Side chains at the interface between a minibinder and a carrier domain

The target is a carrier domain-containing protein from Paracoccaceae, shown here as what may be a single domain: MNVRPAVIAALDKTSGLLDRPSLASLALSGGDFDLSELDIDSLATYEIIMQLEDEFGIDLPPASIASTTTLCDLVDVVARAVQAKP

The starting design is a 93-residue minibinder: NPVVDELERLAFEFKRLAYRLVGAGAFSRRVYRAVRARAKNIIDAALDAKANLPLSEELKDFLESLIWLVARAFMYYKRFYLEHQRRERARRQ

Folding the sequences together gives this model.
């Protein structure tokens, strides 16, 4: 299961990722970037978690998300949570 | 704890406000921005309290539950706001 498209969609819905040409190019080409490049505030963080939990039926503790720094880190956290799903 | 009690009051007031605004069809961009700012301010205050006050783990967990309550209420409002904006764009074409 490839969770990357859902993670990109969640970031876009909360931060307008795909409206940012350089970041959109990296996101859509399998590249990586530092999430600090996005203006993700506290509320957006909880929105992203909720969208991903609802989509995949997983539990994403905020602490596990808070430790991510890059797009690929976030994708990896979500992928691991999906793989751990009973 | 008076800080936790105030945050609880604010969180439940926000939930009621969000639901009332959906029922009233109050989906202007100005209202959306005000609703979002209010949700963020409550969440930030709750996170600050968790980080900076000498709270039991029970109270920290309770504050986390209030953060989720506010976030869920905001996303409820946002869902209807976005649908309203989509319908307005379609109507103008």
């Amino acid at each position: 299961m490839n969770v990357r498209p859902a993670v990109i969609a969640a970031l876009d819905k909360t931060s307008g990722l795909l409206d940012r040409p350089s970041l959109a190019s990296l996101a859509l080409s399998g590249g990586d970037f530092d999430l600090s490049e996005l203006d993700i505030d506290s509320l957006a963080t909880y929105e992203i978690i909720m969208q991903l939990e609802d989509e995949f039926g997983i539990d994403l503790p905020p602490a596990s998300i808070a430790s991510t720094t890059t797009l690929c880190d976030l994708v990896d956290v979500v992928a691991r949570a999906v793989q751990a799903k009973p | 704890n008076p800080v936790v009690d105030e945050l609880e009051r604010l969180a439940f007031e926000f939930k009621r406000l969000a639901y009332r605004l959906v029922g009233a069809g109050a989906f202007s961009r100005r209202v959306y921005r005000a609703v979002r700012a209010r949700a963020k301010n409550i969440i930030d205050a709750a996170l600050d309290a968790k980080a900076n006050l000498p709270l039991s783990e029970e109270l920290k967990d309770f504050l986390e539950s209030l953060i989720w309550l506010v976030a869920r209420a905001f996303m409820y409002y946002k869902r209807f706001y976005l649908e309203h904006q989509r319908r307005e764009r379609a109507r103008r074409q």

The site on the target is mostly helical. Leu43, Tyr46, Ile49, Met50 and Pro62 offer nonpolar surface, and among or beside them lie polar Ser42, acidic Asp41, Glu47, Glu53 and Asp54, and basic Lys13. The binder faces this site with its second and third helices.

All structures and binding outcomes here are computational estimates, and none has been measured. Each variant is compared with the parent sequence, meaning the best design so far, which is replaced only when a variant improves on it.

1. With isoleucine in place of Lys78, the binder is far less likely to bind, by the model. Lys78, in helix 3, forms a salt bridge with the target's Glu47, whereas isoleucine keeps no consistent contact. A short, uncharged side chain cannot pair with a carboxylate, which probably explains the loss.

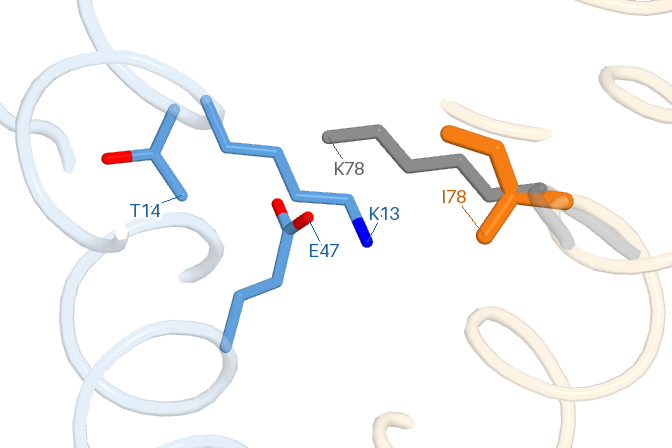
Isoleucine in place of Lys78 near the target's Lys13, Thr14 and Glu47, with the old side chain gray, the new one orange and target residues blue. Each close-up shows one of several predicted models, with close polar atoms joined by dashes; the text follows the consensus of the predictions, so the two can differ.

2. Histidine in place of Leu47, together with leucine in place of Phe74, ranks far worse. In helix 2, histidine turns a glancing contact into a hydrogen bond and packing with the target's Tyr46. In helix 3, leucine retains the target's Leu43 but loses the contact phenylalanine made with Glu47. The binder's Ala71 gains packing, while its Ile43 and Glu64 lose theirs. The new hydrogen bond evidently does not compensate, though neither mutation can be blamed alone.

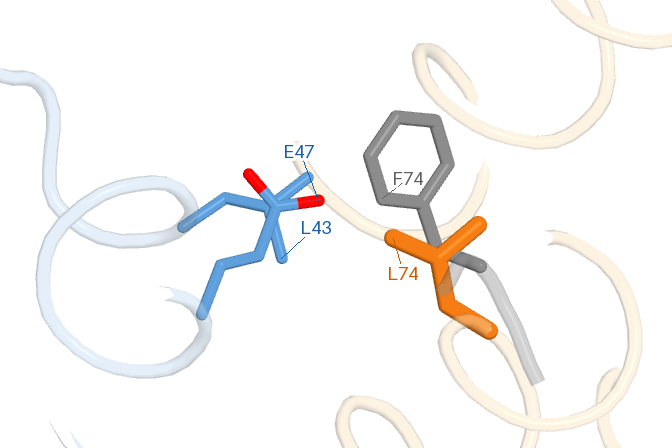
Leucine in place of Phe74, beside the target's Leu43 and Glu47.

3. Leucine in place of Arg36 scores far below the parent sequence. From helix 2, arginine forms salt bridges with the target's Asp41 and Glu47 and lies against Leu43. Leucine only grazes Leu43. Arginine seems to suit this spot because it combines a charged tip for the acids with a long stem for packing.

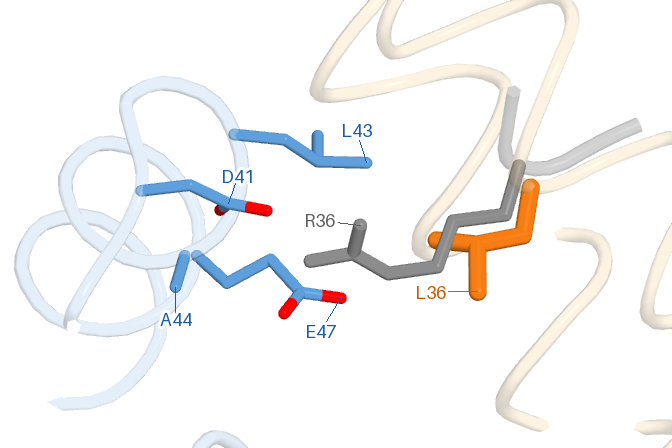
Leucine in place of Arg36, with the target's Asp41, Leu43, Ala44 and Glu47.

4. A variant with phenylalanine in place of Ile67 and valine in place of Trp68, both in helix 3, ranks worse. Phenylalanine preserves the contact with the target's Tyr46. Tryptophan spans Tyr46, Ile49, Met50 and Pro62, but the small valine reaches only Met50. The binder's Ala71 now meets Met50 and its Arg72 pairs with Asp54, while its Glu64 lets go of Tyr46. Reduced coverage of this patch is a plausible cause, although the mutations are not separated.

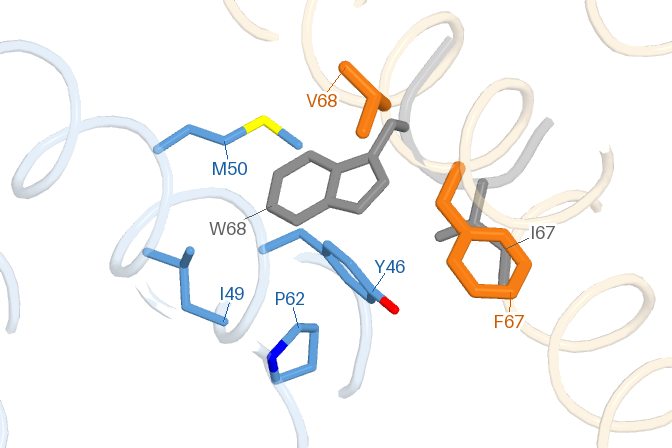
Phenylalanine in place of Ile67 and valine in place of Trp68, near the target's Tyr46, Ile49, Met50 and Pro62.

5. Isoleucine in place of Arg36 is predicted to destabilize the complex. Like leucine, it gives up the salt bridges to the target's Asp41 and Glu47 and hardly reaches Leu43. The binder's Ala39 settles against Leu43, which may be why the penalty is smaller than in variant 3. Both results suggest that a nonpolar side chain is a poor substitute for the charge.

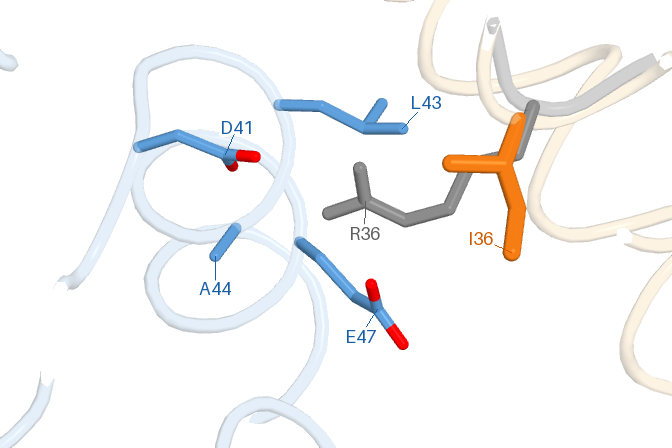
Isoleucine in place of Arg36, with the target's Asp41, Leu43, Ala44 and Glu47.

6. Combining tyrosine in place of Glu64 with leucine in place of Met75 makes binding much less likely, by the model. Glu64, in helix 3, hydrogen-bonds to the target's Tyr46 and rests against it, whereas the new tyrosine touches Pro62 instead. Leucine keeps methionine's contacts with the target's Glu47 and Met50. The visible loss is therefore at position 64, but a cost from leucine cannot be excluded.

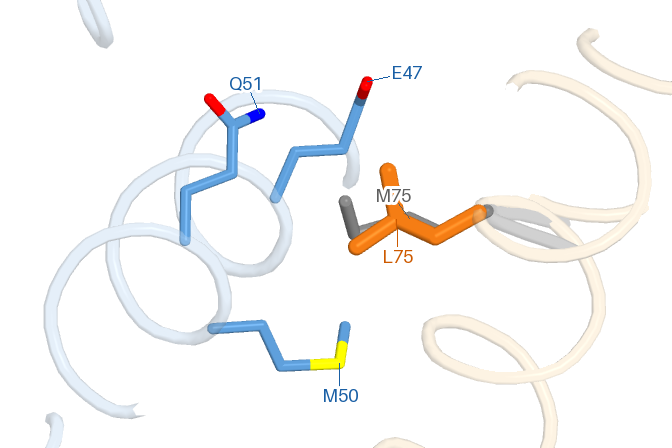
Leucine in place of Met75, facing the target's Glu47, Met50 and Gln51.

7. With alanine in place of Asp44, the design scores below the parent sequence. This helix 2 aspartate hydrogen-bonds to the target's Ser42, which alanine only brushes. The binder's Ile43 gains contact with Ser42, and its Glu64 loses packing against Tyr46. The cost could come from the missing hydrogen bond, the smaller side chain or the shift elsewhere.

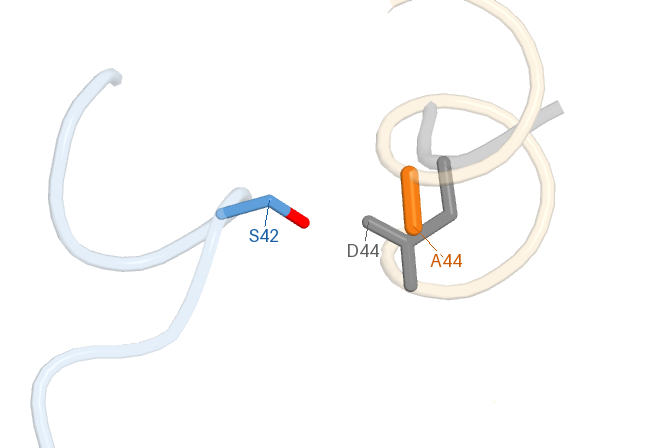
Alanine in place of Asp44, next to the target's Ser42.

8. Alanine in place of Lys40, together with isoleucine in place of Met75, ranks better. In helix 2, Lys40 lies against the target's Asp41 without forming a salt bridge, and alanine contacts Leu43 instead. Isoleucine keeps methionine's contacts with the target's Glu47 and Met50. A methyl group beside Leu43 and a less flexible side chain at position 75 could each help, but their effects are not separated. Both mutations pass into the parent sequence.

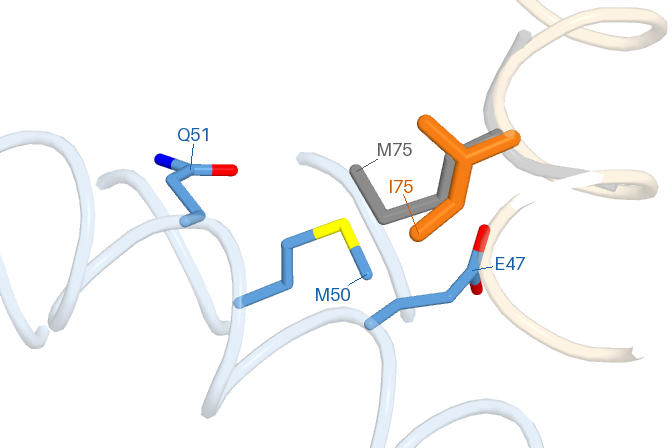
Isoleucine in place of Met75, facing the target's Glu47, Met50 and Gln51.

9. Leucine in place of Lys50 ranks far worse, and the model no longer places the binder reliably on the target. Lys50, in helix 2, has no persistent contact with the target, so the contacts do not explain this result.

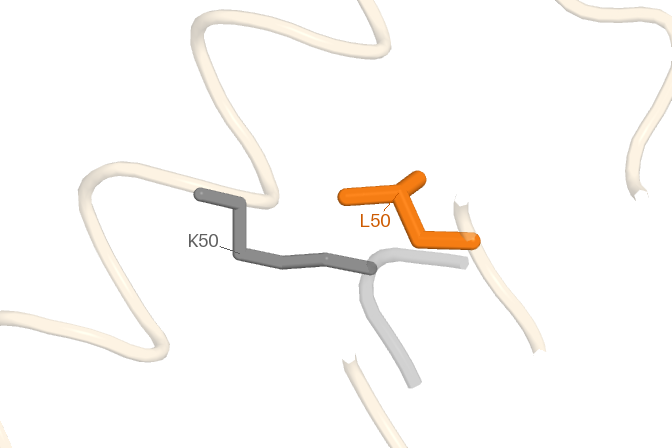
Leucine in place of Lys50, with no target residue near enough to be drawn.

10. Arginine in place of Trp68 is predicted to stabilize the complex. In the current parent sequence, tryptophan covers the target's Tyr46, Ile49 and Met50. Arginine gives up Ile49 but keeps the others and adds a salt bridge to Glu53. Its length and charge appear to suit a nonpolar patch with an acidic rim, where the valine of variant 4 offers neither.

Elsewhere, the binder's Ala71 replaces its Ile75 against the target's Met50, its Arg72 pairs with Asp54, and its Lys78 hydrogen-bonds to the backbone of Lys13. The Ala71 and Arg72 contacts also arise in variant 4, so they alone do not ensure a gain. Arg68 joins the parent sequence.

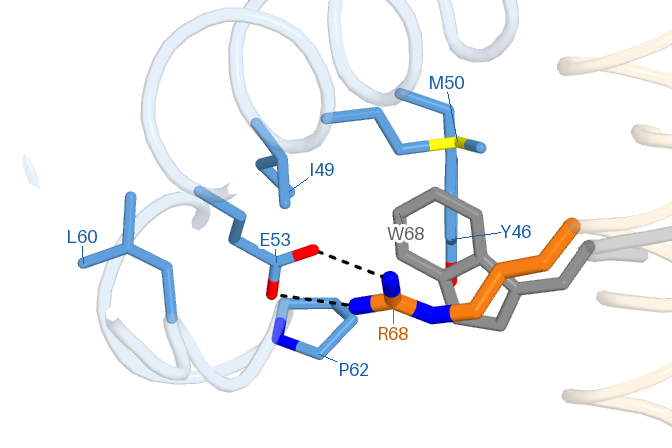
Arginine in place of Trp68, among the target's Tyr46, Ile49, Met50, Glu53, Leu60 and Pro62.

11. Valine in place of Asp44 scores about level with the parent sequence, which is retained. Like alanine, valine loses the hydrogen bond to the target's Ser42 and makes only a faint contact. That bond is thus apparently dispensable here. The contrast with variant 7 may reflect valine's greater bulk or the changed parent sequence.

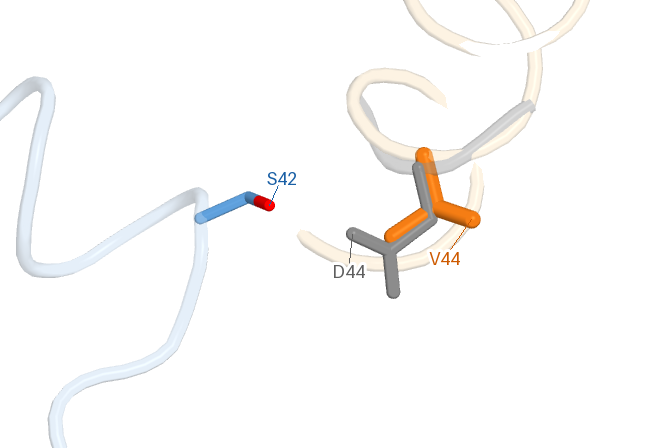
Valine in place of Asp44, next to the target's Ser42.

12. A variant carrying threonine in place of Arg36 and methionine in place of Glu64 is far less likely to bind, by the model, and has no dependable predicted arrangement. In the parent sequence, Arg36 pairs with the target's Asp41 and lies against Leu43, while Glu64 hydrogen-bonds to Tyr46. Threonine lacks the charge and methionine is a poor hydrogen-bond partner. The result agrees with earlier losses at these positions without apportioning the cost.

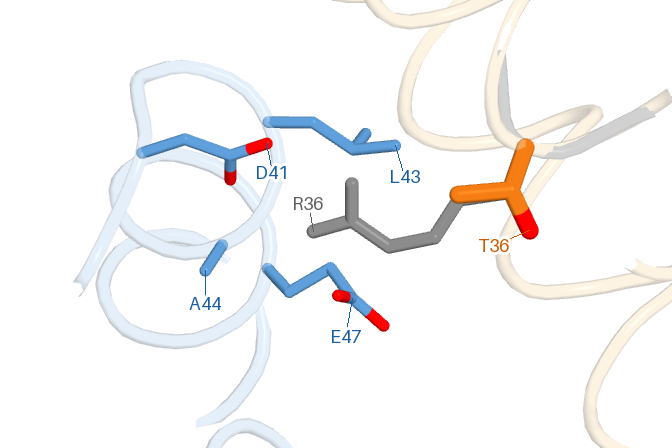
Threonine in place of Arg36, overlaid on the parent sequence's pose, with the target's Asp41, Leu43, Ala44 and Glu47.

13. Phenylalanine in place of Ile75, with glutamine in place of Leu82, ranks worse. Isoleucine sits against the target's Glu47, but the larger ring only skims Glu47 and Gln51. Farther along helix 3, glutamine loses leucine's slight contact with the target's Lys13, and the binder's Ile43 also parts from Ser42. The ring may fit poorly, though either mutation could be responsible.

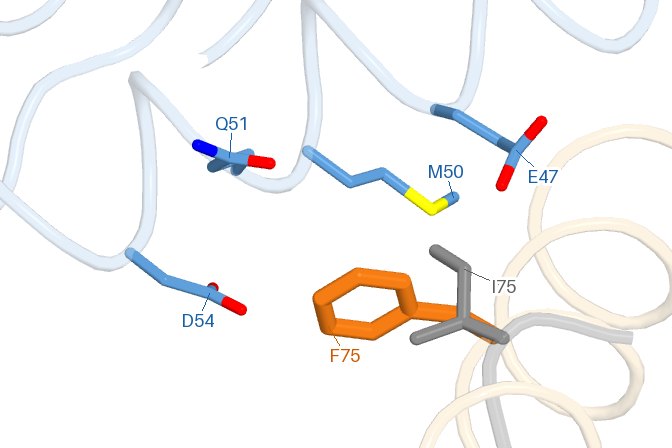
Phenylalanine in place of Ile75, near the target's Glu47, Met50, Gln51 and Asp54.

14. Threonine in place of Ala39 leaves the ranking essentially unchanged, and the parent sequence stands. The larger side chain in helix 2 turns a marginal contact with the target's Leu43 into proper packing, while the binder's Ile43 loses contact with Ser42. The gain and loss may simply cancel.

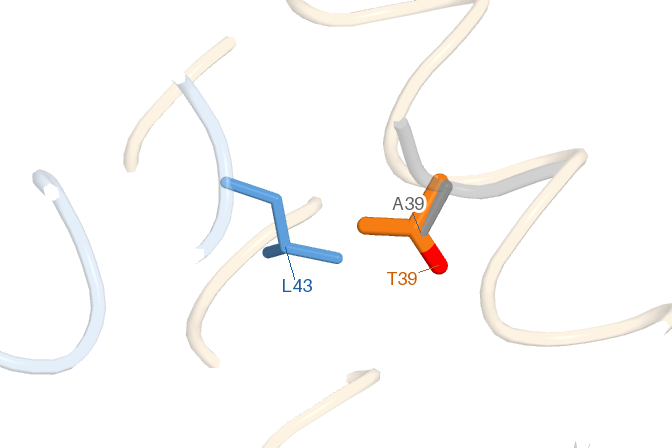
Threonine in place of Ala39, beside the target's Leu43.

15. With lysine in place of Ile67 and phenylalanine in place of Leu82, the design scores far below the parent sequence, and its position on the target becomes uncertain. Ile67 rests against the target's Tyr46, while Leu82 scarcely meets Lys13. Putting a charge where a nonpolar side chain meets the aromatic ring could be costly, but the mutation at position 82 may also contribute.

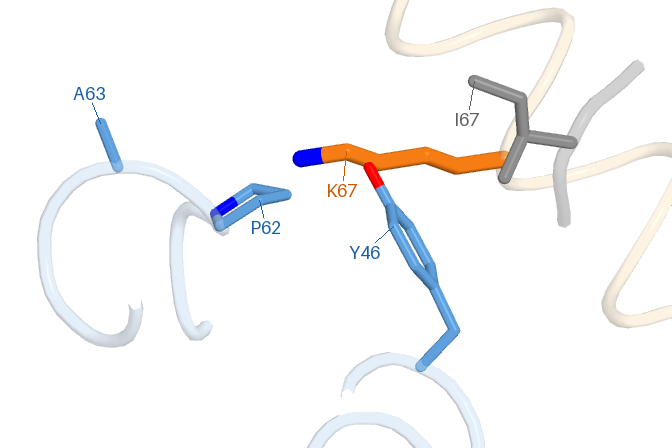
Lysine in place of Ile67, overlaid on the parent sequence's pose, with the target's Tyr46, Pro62 and Ala63.

16. Tryptophan in place of Ala71, together with asparagine in place of Lys78, is predicted to destabilize the complex greatly, leaving no trustworthy pose. In helix 3, Ala71 lies against the target's Met50, where tryptophan may be too large. Asparagine lacks the reach and charge with which Lys78 engages the target's Glu47 and the Lys13 backbone. Variant 1 suggests that losing the lysine could suffice, so crowding at position 71 remains unproven.

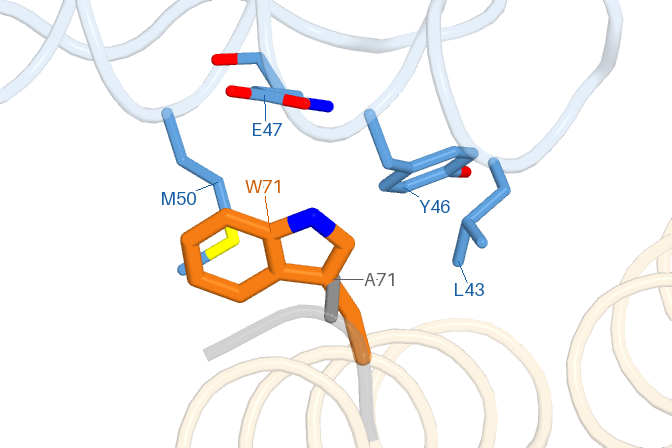
Tryptophan in place of Ala71, among the target's Leu43, Tyr46, Glu47 and Met50.

The best design overall is variant 10, which ranks better than the start and has a confidently predicted interface. It carries alanine in place of Lys40, arginine in place of Trp68 and isoleucine in place of Met75: NPVVDELERLAFEFKRLAYRLVGAGAFSRRVYRAVRARAANIIDAALDAKANLPLSEELKDFLESLIRLVARAFIYYKRFYLEHQRRERARRQ

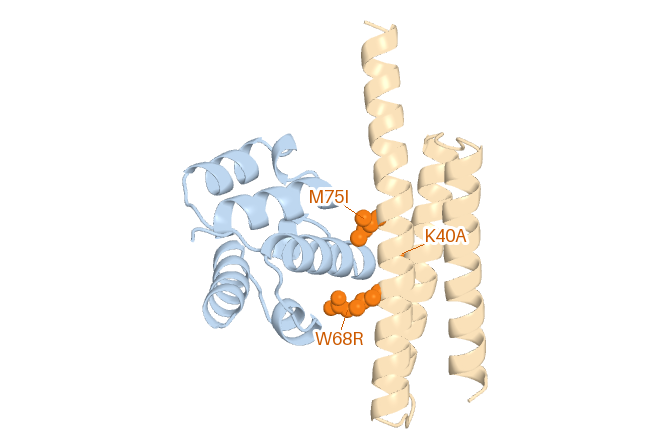
The whole final complex, with the target pale blue, the binder pale orange and the side chains that differ from the start as orange spheres.

For this target, the predictions favor long, positively charged side chains that reach the acids around the nonpolar patch. Single mutations support the binder's Arg36 opposite Asp41, Lys78 opposite Glu47 and Arg68 opposite Glu53. The binder's Arg72 adds a pairing with Asp54, though it is never varied.

Within the patch, the favored design sets Ala40, Ile43 and Phe74 against the target's Leu43, Ile67 against Tyr46, and Ala71 against Met50. Its Ile75 rests beside the target's Glu47, and its Glu64 hydrogen-bonds to Tyr46. Where these positions are tested, the evidence comes from paired mutations and is less certain. Binder position 39 tolerates threonine, and position 44 tolerates valine, although alanine there ranks worse in an earlier parent sequence.

The predictions argue against trading the charge at binder positions 36 or 78 for an aliphatic side chain, and against leucine at position 50 despite its lack of contacts. More tentatively, they discourage replacing Glu64, shrinking positions 68 or 74, placing a charge at 67, or introducing a large ring at 71 or 75.